# Designing a nanobody against a WbqC-like protein

The surface this nanobody covers is formed by loops, strands and short stretches of helix, with a mix of aromatic, small and charged side chains. It belongs to a WbqC-like protein from an unclassified Thalassospira. All structures and binding effects here are computed, not measured.

Target sequence: MKLGVMQPYFFPYMGYFDLIMKTDHWVVFDVVKYQSKSWMNRNRIQEANNGEQYISAPIIKKSGHIISEMQVLDFNRTAEKLLRQLNVYCNKAPYFDAVREMVANVFSECADDKLCSLNISGLRNVCRFLDIPFSYDVCSELDLDFSAVTHAGQWALEISKQLGASTYINPSGGVDLFDYQEWQSANIGIEFTRLPSLTFDVPHPFKFKPNLSIIDTLMWNTPETVVGYLQNLPTSRHPDALQ

Starting nanobody: EVQLQASGGGLVQAGGSLRLSCAASGRTDSIVYMAWFRQAPGKEREFVTAILWSTGSPSYTDSVKGRFTISRDNAKNTVYLEMNSLKPEDTAVYYCATTTDLWLFIADDKAQWSYWGQGTQVTVSS

This is the structural model for those sequences.
């Protein structure tokens, strides 16, 4: 079983979905302290002439609280504002109507006002829109034992051990997070995805910007184009993980 | 919130050396990575180097490998950049940055980095 473990991001970039596609199971990592100015409550989309703008889910600020405890400050206002911000694409993006409907469904299908619930609804709806499987568990609901964790790289290792994963897959930016001897000793493989570099034309007055929200990518590209590109991206192993 | 203060820039002859520092304050217990970026006149800000806070494990862009060394002092919440064998093309404003994200890390994407210091000018004359 190939495992992915990630914090629940707000409409993340396409590389997040590459990671989902390359794993058999996903763990929503909600058991650590919430960090402000993170991708969990914000992301980026186009802004005409000036590059990019943030979309956000404002949260009820409570210092030191765990990700699983975070709540959206005003859920309905958040939905209304995001849908208004998408109007930057109206009459310009070929897939505006379909993507706007998907975003509306994220909010209408969300079970409560928790940030994690919103972000999980986002992931589910994007995966459905892309026609890719999404099998997941929420880390706080798994009753895992983290008493052995002493550094940041061991969270994924402990989850992988206790769930019986044969391989763990991480984004490429995290290659230095891990002590590869620990993974070898556990007899668990570790692989890394590549940062996507899909480029595409956008009409004036927009300018192409890499690594925006999946919302932007889908405004300009069909699900089939996106999935076809991601399917061709490789994974790699770190040299130290082979020993 | 994390606040970052970069310092140590200056004017140096080609082949010379400089040491930059970046002191972190505020919620420093949340730091996962610290990095240096640079911006030359008329160019976009680009990734130079990063360090994993917990282990001190570094990464470098190809153009600075073997010449630049990143290090950290956890007790002072400070990261250093030792720049040796400096070239005119190293002339830029150097920015330190940090991210608090544990997992999804796109080192060369500026938007991945949550908090930024004020820049410090490095000028390498030929």
């Amino acid at each position: 079983m190939k495992l992915g473990v990630m914090q629940p991001y707000f409409f993340p970039y396409m590389g997040y979905f590459d990671l989902i596609m390359k794993t058999d199971h996903w763990v929503v990592f909600d058991v650590v302290k919430y960090q402000s100015k993170s991708w969990m409550n914000r992301n980026r989309i186009q802004e005409a002439n000036n590059g990019e703008q943030y979309i956000s889910a404002p949260i009820i600020k409570k210092s030191g609280h765990i990700i699983s405890e975070m709540q959206v400050l005003d859920f309905n206002r958040t939905a209304e504002k995001l849908l208004r911000q998408l109007n930057v694409y109206c009459n310009k993006a070929p897939y505006f109507d379909a993507v706007r409907e998907m975003v509306a469904n994220v909010f209408s299908e969300c079970a409560d006002d928790k940030l994690c619930s919103l972000n999980i609804s986002g992931l589910r709806n994007v995966c459905r829109f892309l026609d890719i499987p999404f099998s997941y568990d929420v880390c706080s609901e798994l009753d895992l034992d983290f008493s052995a964790v002493t550094h940041a790289g061991q969270w994924a290792l402990e989850i992988s051990k206790q769930l019986g994963a044969s391989t763990y897959i991480n984004p490429s930016g995290g290659v230095d997070l891990f002590d590869y001897q620990e993974w070898q000793s556990a007899n668990i493989g570790i692989e890394f995805t590549r940062l996507p570099s899909l480029t595409f034309d956008v009409p004036h007055p927009f300018k192409f910007k890499p690594n925006l929200s999946i919302i932007d990518t889908l405004m300009w590209n069909t699900p089939e184009t996106v999935v076809g590109y991601l399917q061709n991206l490789p994974t790699s192993r770190h040299p130290d993980a082979l020993q | 919130e994390v606040q970052l203060q970069a310092s140590g820039g200056g004017l140096v002859q080609a082949g010379g050396s400089l040491r930059l520092s970046c002191a972190a304050s505020g919620r420093t217990d949340s730091i996962v990575y610290m990095a240096w970026f640079r911006q030359a006149p008329g160019k976009e800000r680009e990734f130079v180097t990063a360090i994993l806070w917990s282990t001190g494990s570094p990464s470098y862009t190809d153009s600075v490998k073997g010449r630049f060394t990143i290090s950290r002092d956890n007790a002072k919440n400070t990261v250093y950049l030792e720049m040796n064998s400096l070239k005119p093309e190293d002339t830029a404003v150097y920015y330190c940055a940090t991210t608090t994200d544990l997992w999804l890390f796109i080192a060369d994407d500026k938007a991945q980095w949550s908090y930024w210091g004020q820049g410090t000018q490095v000028t390498v004359s030929s």

Numbering runs sequentially along each chain, without an antibody scheme. Mutations are always in the binder, whose binding loops are CDR1, CDR2 and CDR3. Each candidate is built on, and compared with, the best design so far.

## Ser57→Leu/Phe105→Asp

Ser57 lies in CDR2 and Phe105 in CDR3. The starting design has no reliable placement on the target, so neither has assignable contacts. Is this pair affinity-enhancing, affinity-reducing or affinity-neutral?

Affinity-reducing, by prediction. The candidate also lacks a reliable placement, so contacts cannot explain the result. The starting design stays.

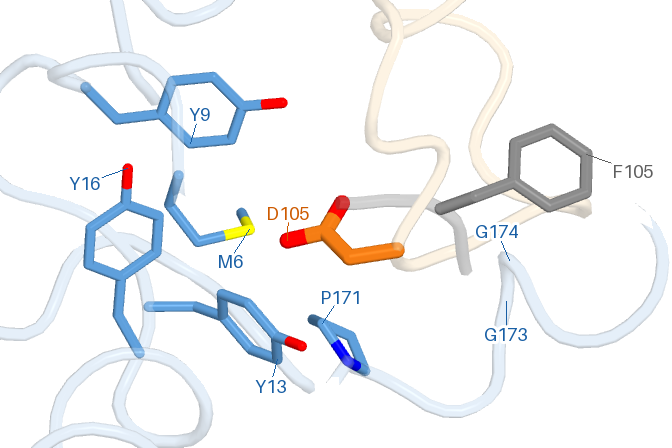
Phe105→Asp near target Met6, Tyr9, Tyr13 and Tyr16, with the old side chain gray, the new one orange and target residues blue. These views use one predicted model apiece and draw its polar contacts as dashes; the description keeps to bonds found in a majority of the models.

## Pro58→Ala/Thr100→Leu

Pro58 in CDR2 and Thr100 in CDR3 likewise have no known partners. Does replacing them impair binding?

No, predicted binding improves, and both mutations are kept. Leu100 rests against target Gln35, while Ala58 makes no consistent contact. Leucine's larger nonpolar surface may help seat CDR3, though removing proline could also free the CDR2 backbone.

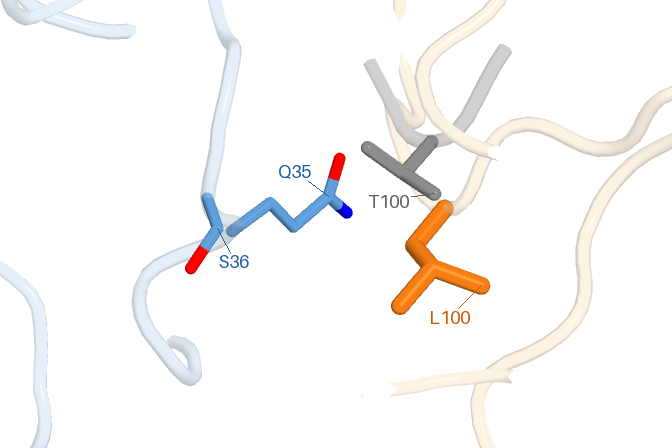
Thr100→Leu beside target Gln35 and Ser36.

## Trp103→Phe/Gln112→Ser

In CDR3, Trp103 lies against target Met6, Phe29 and Ala156, and Gln112 hydrogen-bonds to target Trp39. Does this variant hold on more tightly?

Seemingly yes, in the model, and it becomes the best design so far. Phe103 contacts target Val5, Met6 and Phe29, and its backbone hydrogen-bonds to Tyr9. Ser112 retains the Trp39 bond. Binder Thr99 and Ser114 gain bonds to target Gln35, and Phe105 reaches target Gly15. The smaller side chains may let the whole loop settle.

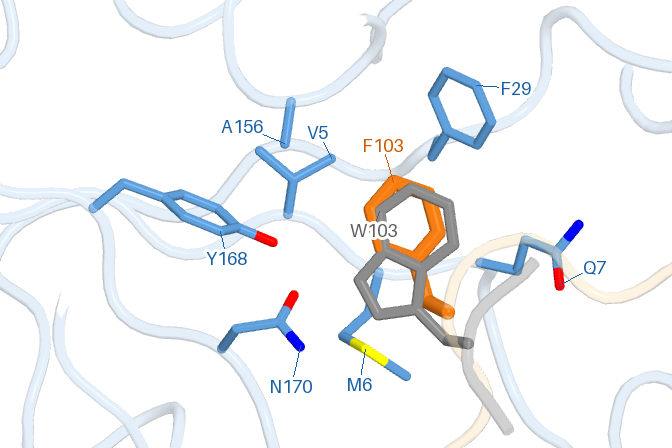
Trp103→Phe among target Val5, Met6, Phe29 and Ala156.

## Leu102→Ile/Phe105→Tyr/Asp109→Asn

Leu102 touches target Phe29, Val32, Ala152 and Trp155. Phe105 nestles among target Met6, Tyr13, Gly15, Tyr16 and Pro171, and Asp109 forms a salt bridge with target Arg44. What are these CDR3 mutations likely to do to binding?

They are expected to diminish it, and are dropped. The binder shifts: Ile102 loses target Val32, Tyr105 moves to target Gly173 and Gly174, and neutral Asn109 forms no salt bridge. Binder Glu1 pairs with target Lys37, but Lys110 approaches the like-charged Arg44. Losing both a hydrophobic anchor and a charge pair plausibly outweighs the gain.

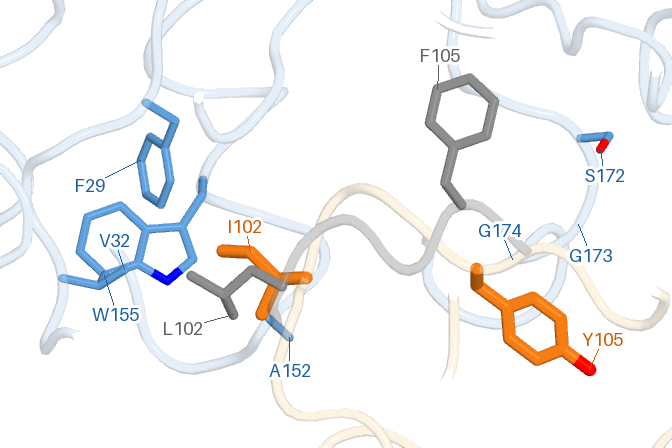
Phe105→Tyr and Leu102→Ile with target Phe29, Trp155, Gly173 and Gly174.

## Ser54→Gly/Leu104→Trp

Ser54 in CDR2 grazes target His151 and Ala152, while Leu104 in CDR3 brushes target Gly173 and Gly174. Would you class this pair as enhancing, reducing or neutral for affinity?

The prediction is affinity-reducing, so neither is kept. Gly54 has no lasting contact. Trp104 enters the site lined by target Met6, Tyr9, Tyr13 and Tyr16, while binder Phe105 loses Met6 and Tyr13. The large ring appears to displace its neighbour rather than add an anchor.

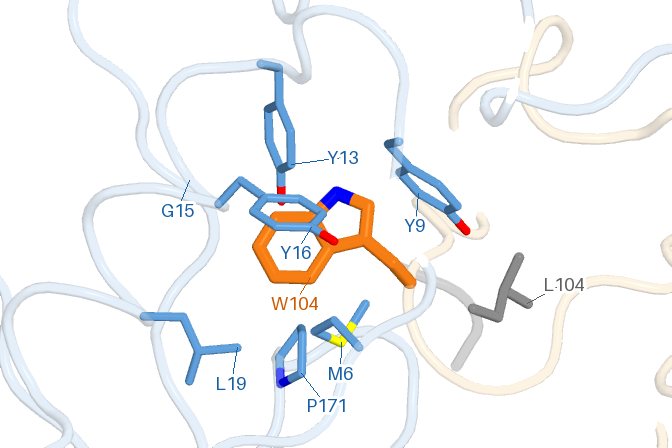
Leu104→Trp among target Met6, Tyr9, Tyr13, Tyr16 and Pro171.

## Leu100→Thr/Phe103→Trp

These mutations restore two starting residues. Leu100 lies on target Gln35 and bonds to it through the backbone, and Phe103 sits against target Val5, Met6 and Phe29. Is binding impaired?

Yes, predicted binding is impaired, and Leu100 and Phe103 stay. Yet Thr100 adds a hydrogen bond to target Gln35, and Trp103 adds bonds to target Tyr168, Asn170 and the Val5 backbone. The contacts do not explain the loss, though buried polar groups may fail to repay the cost of shedding water.

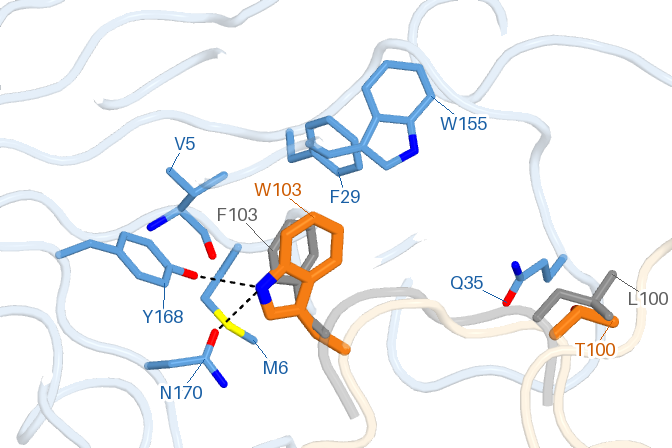
Phe103→Trp and Leu100→Thr with target Val5, Gln35, Tyr168 and Asn170.

## Phe105→Tyr/Asp109→Asn

This pair returns with Leu102 untouched. Phe105 occupies the target's tyrosine-lined site, and Asp109 pairs with target Arg44. Does the variant grip more tightly?

Seemingly not; its modelled grip loosens greatly, and it is discarded. No dependable binding position remains. An added hydroxyl, a lost charge or both could be responsible. Why the version with Ile102 suffered less is unclear.

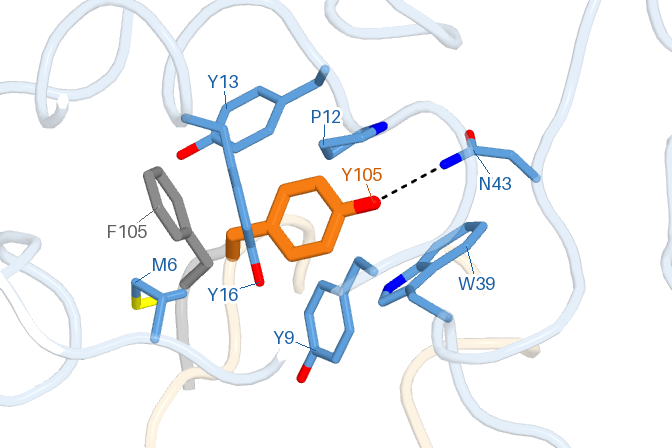
Phe105→Tyr near target Met6, Tyr9, Tyr13 and Trp39.

## Ser57→Asp/Asp101→Asn/Phe103→Val

Ser57 touches target Asp176. In CDR3, Asp101 hydrogen-bonds to target Tyr9, and Phe103 contacts target Val5, Met6 and Phe29. What is the likely effect on binding?

Binding is predicted to fall sharply, so the candidate is set aside. The model cannot place it with confidence. Asp57 might repel target Asp176, Asn101 may be a weaker hydrogen-bond acceptor, and valine may underfill the ring's space.

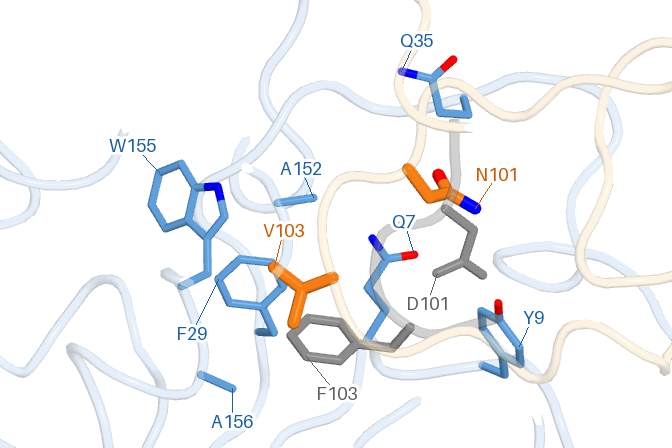
Phe103→Val and Asp101→Asn near target Gln7, Tyr9, Phe29 and Trp155.

## Thr55→Ser/Phe105→Leu/Asp109→Met

Thr55 in CDR2 lightly touches target Asp176, Phe105 fills the tyrosine-lined site, and Asp109 pairs with target Arg44. Do these mutations enhance affinity, reduce it or leave it alone?

They greatly reduce computed affinity and are not kept. Again the placement becomes unreliable. Every candidate that removes the charge at 109 has lost ground, suggesting that the salt bridge matters, although each also changes position 105.

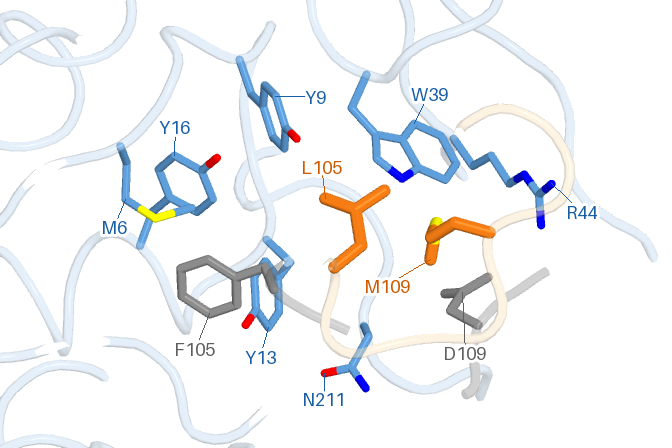
Phe105→Leu and Asp109→Met near target Tyr13, Tyr16, Trp39 and Arg44.

## Val32→Ile/Leu52→Ala

Binder Val32 in CDR1 just reaches target Ala152, and Leu52 in CDR2 leans on target Leu177. Does this pair impair binding?

No, predicted binding improves greatly, and both mutations carry forward. Ile32 fits against target Ala152, and Ala52 against target Asp176. Binder Thr55 now hydrogen-bonds to the Asp176 backbone, and Ser59 also bonds to that residue. Trimming leucine probably lets CDR2 approach, while the longer isoleucine closes a gap.

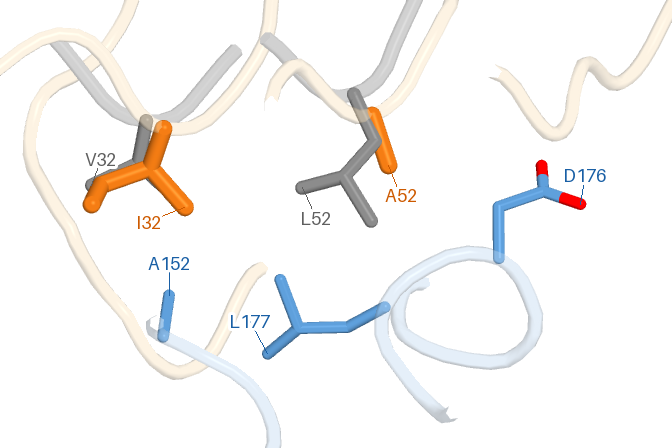
Leu52→Ala and Val32→Ile beside target Ala152, Asp176 and Leu177.

## Ile106→Val/Ser112→Asp

In CDR3, Ile106 contacts target Tyr13 and Asn211, and Ser112 hydrogen-bonds to target Trp39. Does this variant hold the target more firmly?

Seemingly not; its predicted hold weakens, and it is dropped. Val106 exchanges target Asn211 for Leu195, and Asp112 keeps the Trp39 bond while lying against that residue. Binder Tyr115 gains a bond to target Ser36 as Ser114 loses one. These small exchanges offer no clear explanation.

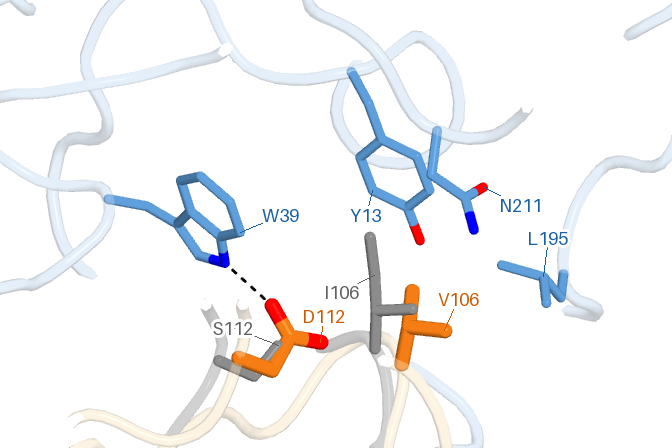
Ile106→Val and Ser112→Asp with target Tyr13, Trp39, Leu195 and Asn211.

## Phe105→Tyr/Ile106→Tyr/Ser114→Tyr

Phe105 now also reaches target Tyr9 and Leu19, and Ile106 touches target Tyr13 and Asn211. Ser114 in CDR3 hydrogen-bonds to target Gln35 and the backbone of Ser36 and Lys37. What are three tyrosines likely to do?

They are expected to diminish binding, so none is kept. Tyr105 remains in its site but loses target Tyr9, Gly15 and Leu19. Tyr106 adds contact with target Leu195 and a bond to Asn211. Tyr114 lies along target Gln35, Lys37 and Ser38 without serine's hydrogen bonds, which the extra bulk may not replace.

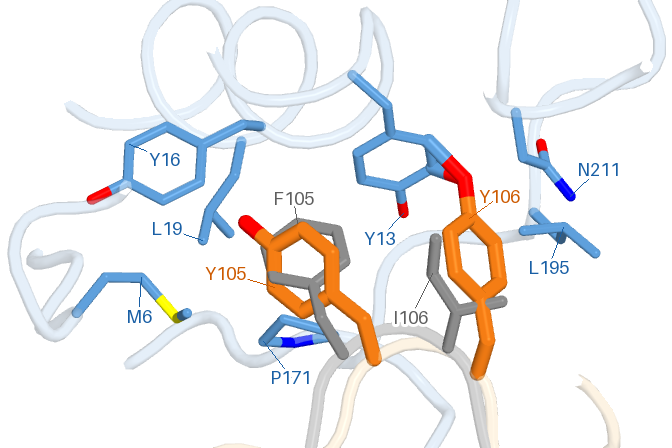
Phe105→Tyr and Ile106→Tyr among target Met6, Tyr13, Tyr16, Leu195 and Asn211.

## Thr55→Phe/Leu104→Tyr

Thr55 bonds to the backbone of target Asp176 and touches Leu177. Leu104 shares a backbone hydrogen bond with target Gly174. Is this pair enhancing, reducing or neutral for affinity?

It is strongly affinity-reducing in the prediction, and is discarded. Phe55 spreads over target His151 and Leu177 through Asp179, but binder residues 55 and 57 lose their Asp176 bonds, and Ile32 leaves target Ala152. Tyr104 turns toward target Met6, Tyr13 and Pro171. Despite new contacts elsewhere, the rings seem to disrupt the close fit of CDR1 and CDR2.

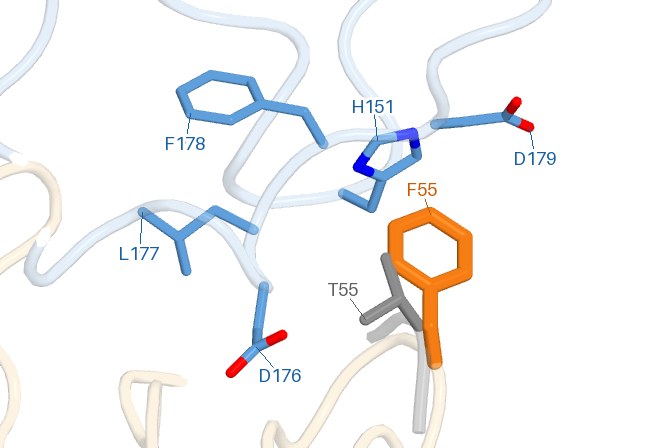
Thr55→Phe beside target His151, Asp176, Leu177, Phe178 and Asp179.

## Phe105→Met/Ala107→Pro/Ser114→Gln

In CDR3, Phe105 fills the tyrosine-lined site, Ala107 has no consistent partner, and Ser114 bonds to target Gln35, Ser36 and Lys37. Do these mutations impair binding?

No, computed binding improves, and all three are kept. Met105 retains target Met6, Tyr9, Tyr13, Tyr16 and Pro171, and Pro107 meets target Gly173. Gln114 bonds to the backbone of target Ser36 and touches Lys37. Hydrogen bonds to target Gln35 and Gly174 disappear, so the gain may come from flexible methionine adapting to the site or proline stiffening the loop.

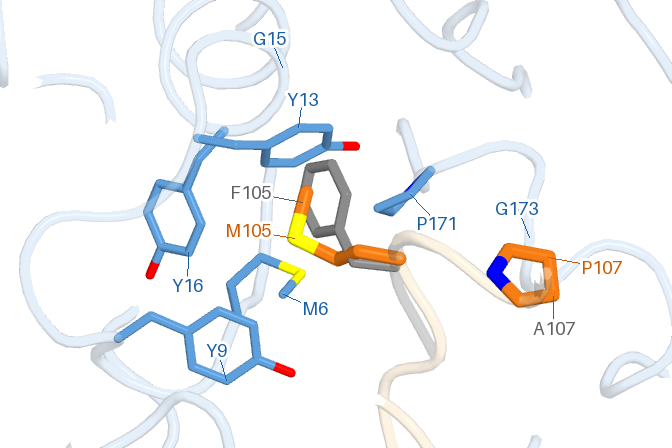
Phe105→Met and Ala107→Pro with target Met6, Tyr9, Tyr13, Tyr16, Pro171 and Gly173.

## What this target wants from a binder

That last candidate is the best overall, with a confidently modelled interface and far better predicted binding than the start.

Final nanobody: EVQLQASGGGLVQAGGSLRLSCAASGRTDSIIYMAWFRQAPGKEREFVTAIAWSTGSASYTDSVKGRFTISRDNAKNTVYLEMNSLKPEDTAVYYCATTLDLFLMIPDDKASWQYWGQGTQVTVSS

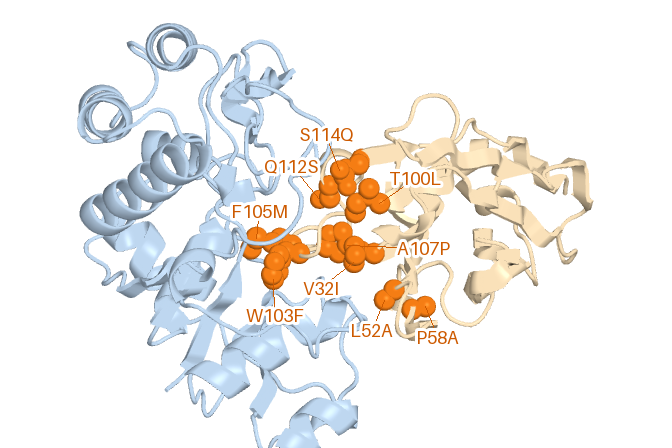
The final complex, with the target pale blue, the binder pale orange and side chains that differ from the start as orange spheres.

No mutation was tried alone, so these preferences are inferences. The predictions favor a hydrophobic CDR3 core: Leu102 against target Phe29 and Trp155, Phe103 against Val5 and Met6, Met or Phe at 105 among the target's tyrosines, and Ile106 beside Tyr13. Around it, they favor Leu100 on target Gln35, Pro107 on Gly173, Asp101 bonding to Gln7 and Tyr9, and a negative charge at 109 facing Arg44.

In CDR1 they favor Ile32 against target Ala152. In CDR2 they favor a small residue at 52 and small hydroxyl side chains at 55, 57 and 59 to hydrogen-bond with target Asp176.

They argue against large rings at 55 or 104, Tyr or Asp at 105, an acid at 57 and removing the charge at 109. Extra contacts or hydrogen bonds alone do not guarantee better predicted binding.